The surface this minibinder covered on its target, a bacterial toxin, was mostly helical, with a short stretch of strand at one edge. The helices presented tryptophans and aliphatic side chains among a number of acidic ones, and the strand carried basic residues.

Target sequence: MLRIHKSPVAENDLDEIWWYIAQDNPGNADKFIDEIEATCRKLARFKSMGRNRDELHPGLQSFPVGKYLIFYMPIHGGIEIVRVLHGMMDIDALFIPV

Starting binder sequence: SLFDDVELVANSIIEDGGKTAKKVVDKVELGGLSPEKKKVFLEKAKEIAKEYAKMRAAVGDDPDKVKDVDWLARRMVMRAYFEVANA

All structures and binding outcomes here were computed, and none was measured. Each variant carried one mutation made in the template, meaning the best design up to that point.

## Variant 1: R75W

The binder bearing R75W was predicted to stick to the target less well than the template. R75, on binder helix 4, had lain against target W18 and formed a salt bridge with target D30. The variant could not be placed reliably, so its contacts were unknown, but an uncharged indole could not have replaced that salt bridge.

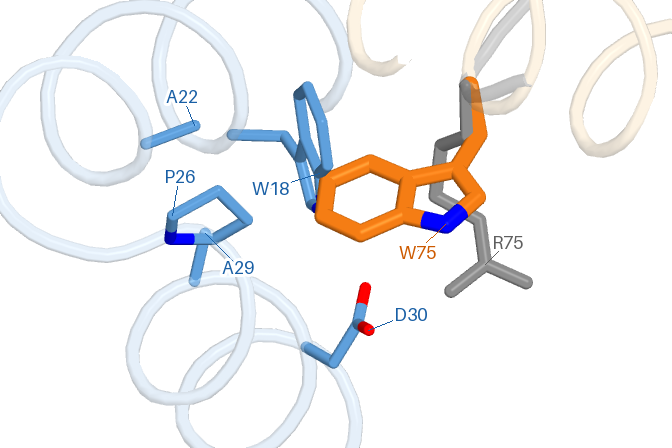
R75W overlaid on the template's pose near target W18 and D30, with the old side chain gray, the new one orange and target residues blue. The close-ups each come from a single predicted structure, whose polar contacts are dashed; the text counts only contacts that most of the models share.

## Variant 2: F82Y

In the F82Y variant, the binder's modelled hold on the target was weaker. F82, on helix 4, had nestled against target W19, A22 and Q23. No dependable binding arrangement emerged for the tyrosine variant; its added hydroxyl may have been crowded or poorly solvated there.

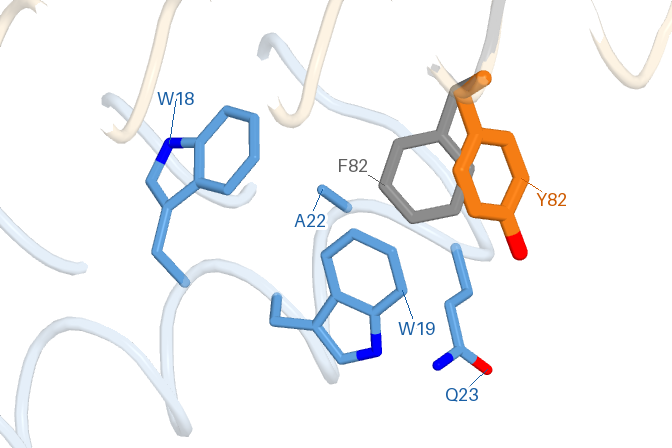
F82Y overlaid on the template's pose, with target W18, W19, A22 and Q23.

## Variant 3: F3Y

With F3Y in the binder, predicted binding worsened. F3, on helix 1, had rested against target D15, E16 and W19. The variant's position on the target was uncertain, so a poor fit for the larger, more polar ring was only an inference.

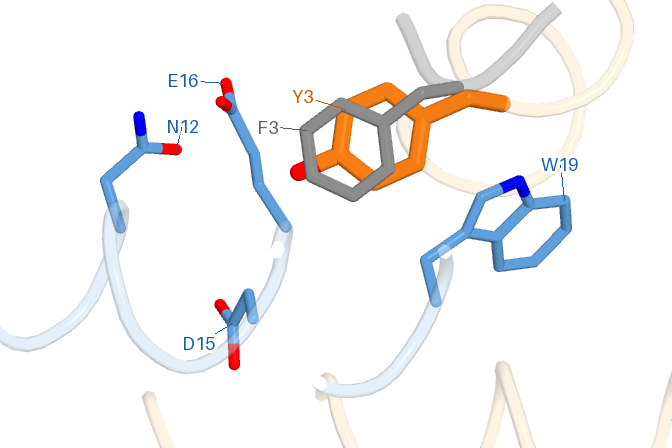
F3Y beside target N12, D15, E16 and W19.

## Variant 4: D64L

The binder bearing D64L was expected to stick about as well as the template. D64, on helix 4, had only grazed target H5, whereas leucine packed against it. The added nonpolar contact brought no evident gain, and D64 stayed.

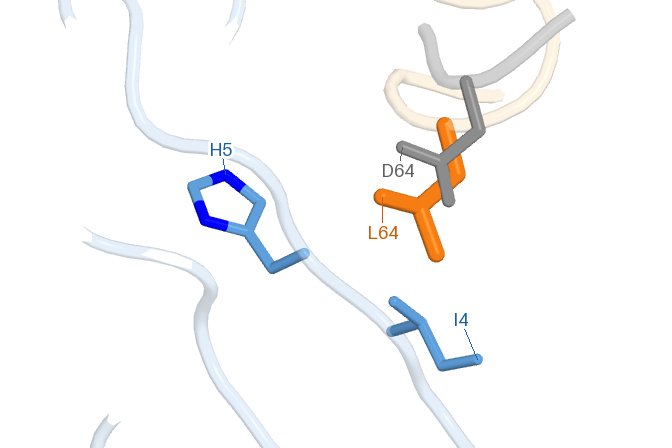
D64L beside target I4 and H5.

## Variant 5: K67R

In the K67R variant, the computed hold on the target was essentially unchanged. K67, on helix 4, had leaned on target E11 and formed a salt bridge with it, while arginine hydrogen-bonded to target H5 instead. One interaction seemed to offset the other, and the mutation was not carried forward.

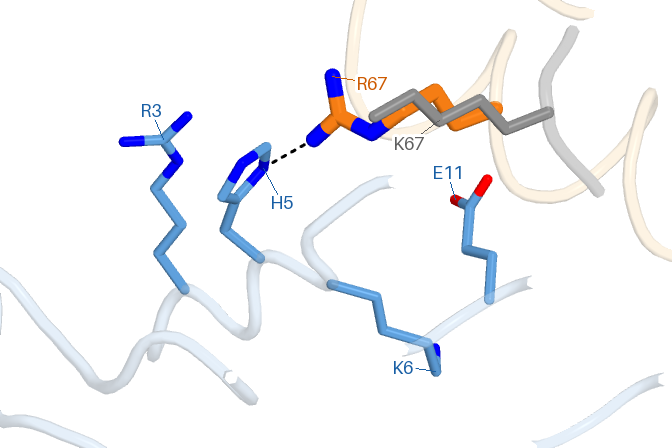
K67R among target R3, H5, K6 and E11.

## Variant 6: R75V

R75V worsened the binder's predicted affinity. A short, branched valine could supply neither the charge that binder R75 had offered target D30 nor the long stem available to target W18. That was a plausible cause, although the variant gave no trustworthy pose to confirm it.

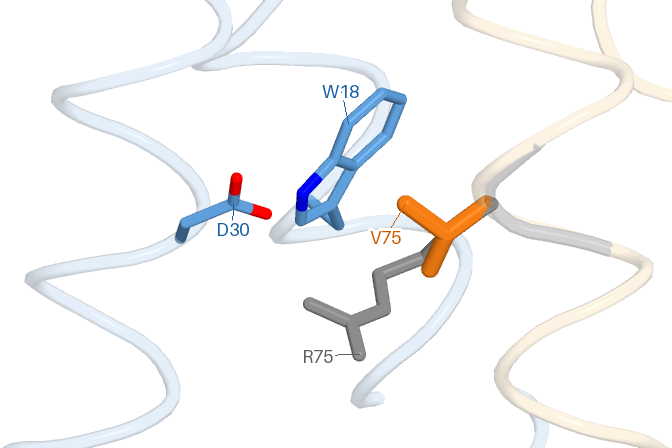
R75V overlaid on the template's pose, with target W18 and D30.

## Variant 7: K67S

The binder bearing K67S was predicted to stick better than the template. Serine gave up the lysine's packing and salt bridge with target E11 and hydrogen-bonded to that glutamate instead. A small, neutral side chain may have fitted more easily beside the target's basic strand than lysine or arginine had. This variant became the template.

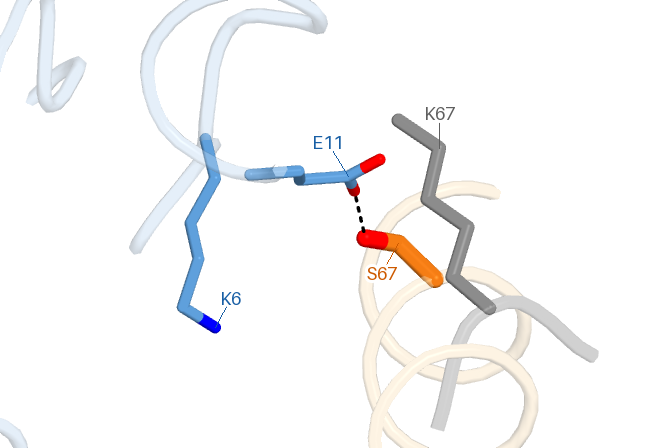
K67S beside target K6 and E11.

## Variant 8: S67Y

In the S67Y variant, the modelled hold was weaker. Tyrosine packed against target H5 and E11 but lost the serine's hydrogen bond to E11. Extra bulk apparently did not compensate for a compact polar contact.

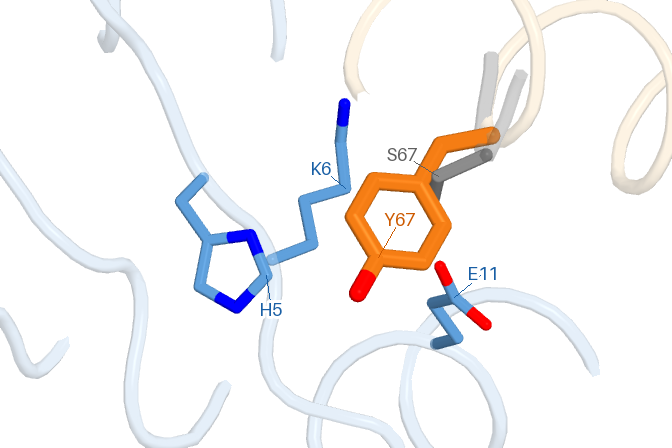
S67Y with target H5, K6 and E11.

## Variant 9: S67E

With S67E in the binder, computed binding declined. Glutamate gained a hydrogen bond to target H5, but it put a negative charge near target E11, the serine's former partner. Repulsion between the carboxylates probably outweighed the new bond, and S67 was retained.

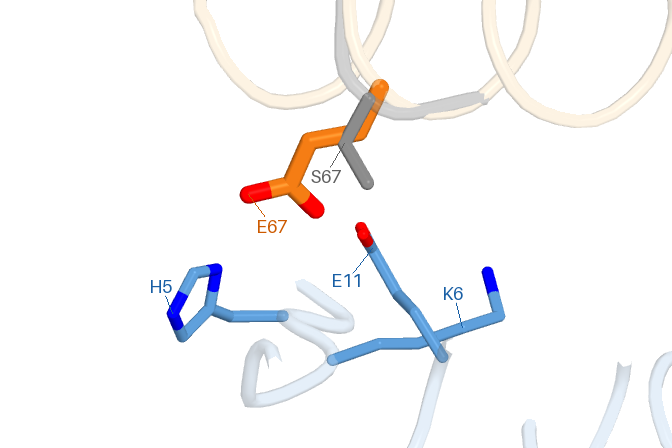
S67E with target H5, K6 and E11.

## Variant 10: D64T

The binder bearing D64T was expected to stick less well than the template. In the S67 template, binder D64 had become more engaged, forming a salt bridge with target R3 and both hydrogen-bonding to and packing against target H5. Threonine lost all of this and merely brushed target I4. The aspartate's larger role may explain why replacing it now carried a cost, when leucine had been tolerated earlier.

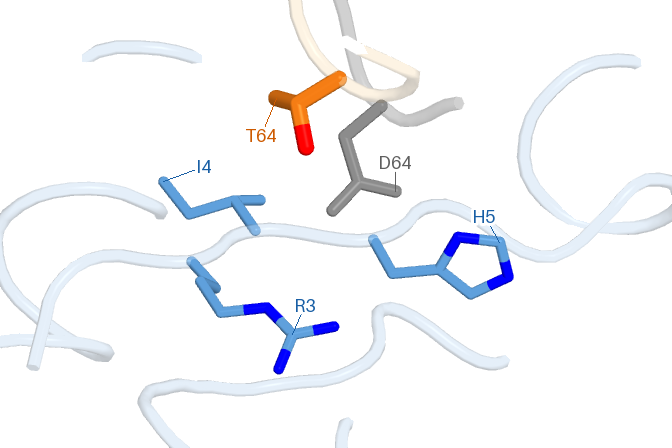
D64T next to target R3, I4 and H5.

## Variant 11: D64N

In the D64N variant, the predicted hold was weaker. Asparagine, close to aspartate in shape but uncharged, made only glancing contact with target R3, I4 and H5. The loss of both the salt bridge and the hydrogen bond suggested that the carboxylate itself tied this end of helix 4 to the target's strand.

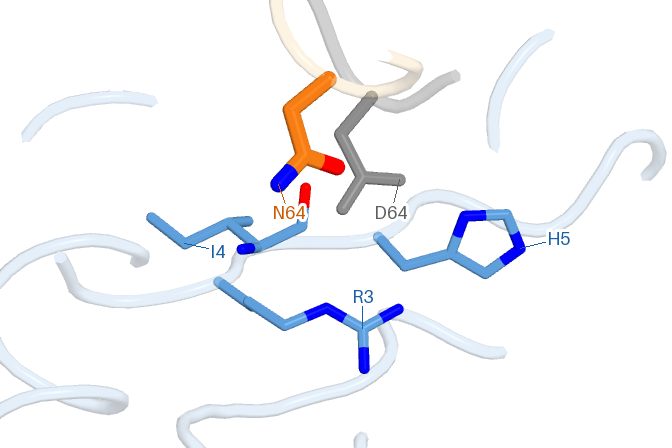
D64N next to target R3, I4 and H5.

## Variant 12: E7K

With E7K in the binder, predicted binding improved. E7, on helix 1, had pressed against target D15, bringing like charges together. Lysine kept the packing, formed a salt bridge with D15 and added a hydrogen bond to target N12. Turning repulsion into attraction was the likely benefit, and E7K joined K67S in the template.

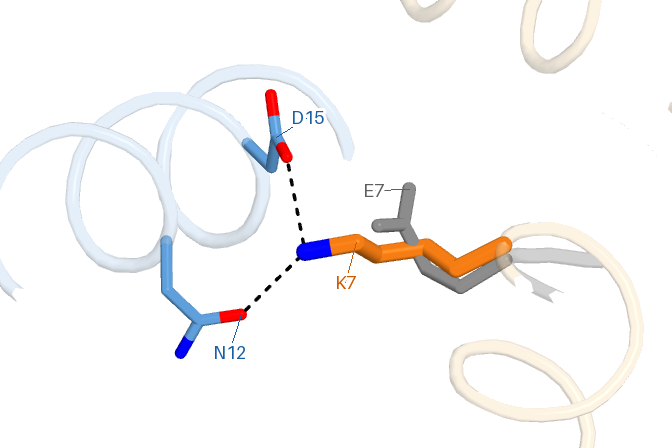
E7K beside target N12 and D15.

## Variant 13: D70P

The binder bearing D70P was modelled as sticking less well than the template. Neither aspartate nor proline at this helix 4 position touched the target consistently. Nearby, however, binder D64 lost its hydrogen bond and packing with target H5, and binder S67 lost its hydrogen bond to target E11. Proline, lacking the backbone NH that a helix relies on, may have distorted the segment carrying them.

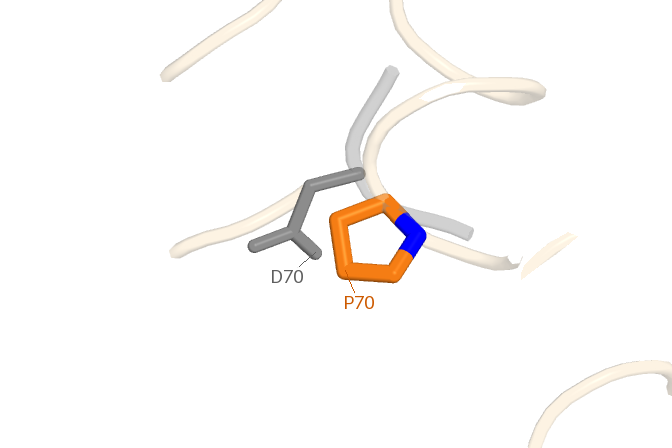
D70P, with no target residue near enough to be drawn.

## Variant 14: W71F

In the W71F variant, the computed hold on the target was much stronger. In the template, W71 on helix 4 had sat against target L14 and I33. Phenylalanine kept those contacts and also packed against target D15. The smaller ring may have seated more snugly, though the contacts alone did not explain so large a gain. W71F was carried into the template.

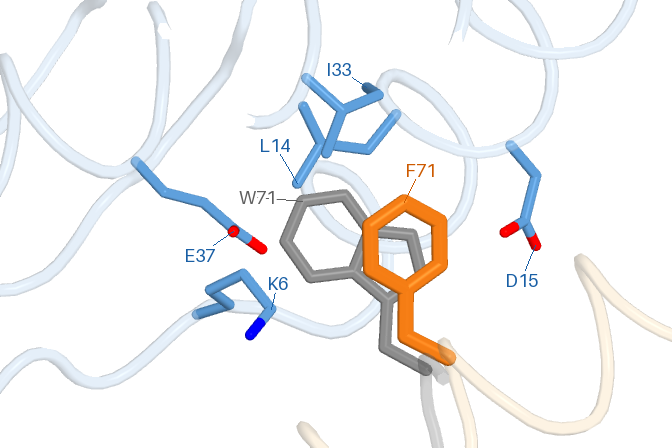
W71F among target K6, L14, D15, I33 and E37.

## Variant 15: R79K

With R79K in the binder, predicted binding held about steady. Like the arginine on helix 4, lysine lay against target W18 and P26 and formed a salt bridge with target D30, although binder M78 lost its contact with target D15. Either long, positive side chain seemed to serve, and the template kept R79.

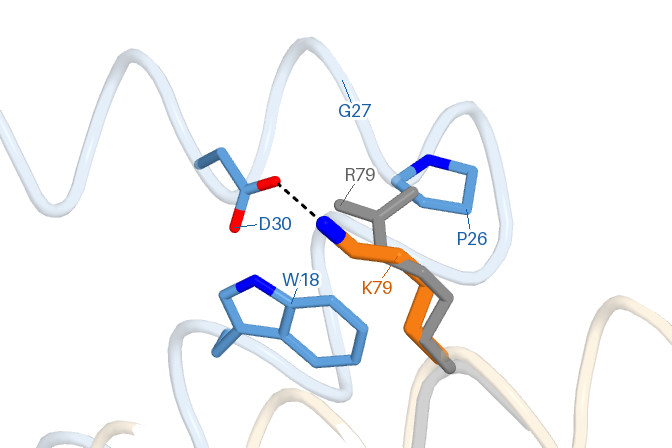
R79K beside target W18, P26, G27 and D30.

## Variant 16: R75W

The binder bearing R75W, this time made in the updated template, was predicted to stick far less well. Binder R75 had still been lying against target W18 and pairing with target D30, and again the tryptophan variant could not be positioned with any certainty. The gains elsewhere had apparently not made this arginine dispensable.

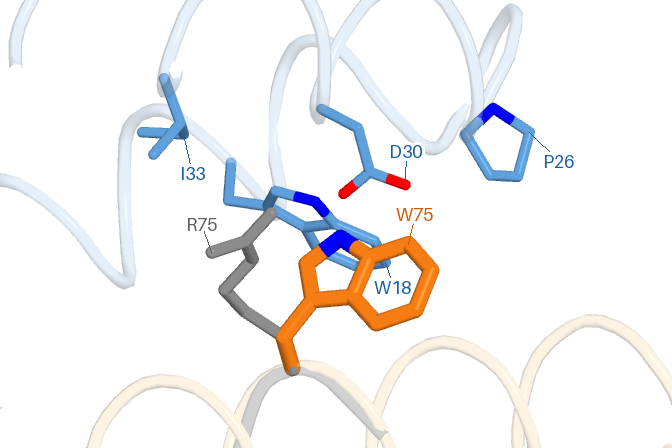
R75W overlaid on the template's pose, with target W18, P26, D30 and I33.

## The resulting design

The best design carried E7K, K67S and W71F. It was predicted to bind far better than the starting binder, and its interface was modelled with confidence.

Final binder sequence: SLFDDVKLVANSIIEDGGKTAKKVVDKVELGGLSPEKKKVFLEKAKEIAKEYAKMRAAVGDDPDKVSDVDFLARRMVMRAYFEVANA

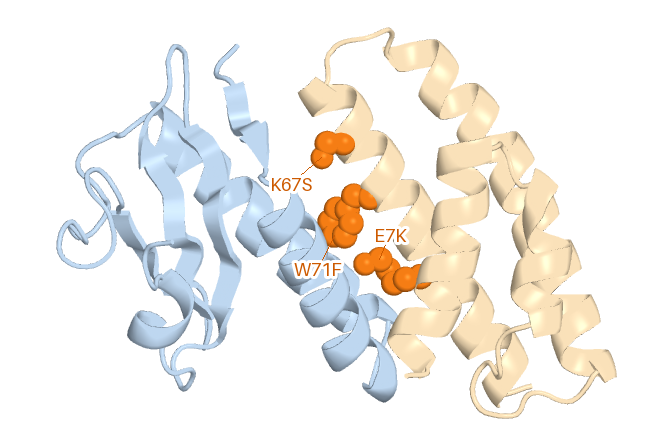
The whole final complex, with the target pale blue, the binder pale orange and the side chains changed by E7K, K67S and W71F as orange spheres.

The predictions favored a binder that covered the target's exposed hydrophobic side chains. Binder L2, F3, V6, M78, Y81 and F82 gathered around target W19, with M78 and F82 also reaching target W18. Phenylalanine was preferred to tyrosine at binder positions 3 and 82, and strongly preferred to tryptophan at position 71, against target L14, D15 and I33.

Around that core, the predictions favored complementary charges. Binder K7 and R74 paired with target D15, and binder R75 and R79 with target D30. Position 75 did best as arginine, while position 79 accepted lysine too. At the target's basic strand the charges were reversed, with binder D64 meeting target R3 and H5, and binder D68 meeting target K6. Binder position 67 did best with a small hydrogen-bonding serine facing target E11.

The changes to avoid, by these predictions, were acidic side chains facing target E11 or D15, a bulky ring at binder position 67, hydrophobic replacements for binder R75, loss of the charge on binder D64 once it had engaged the strand, and proline within helix 4, even at a position with no steady contact of its own.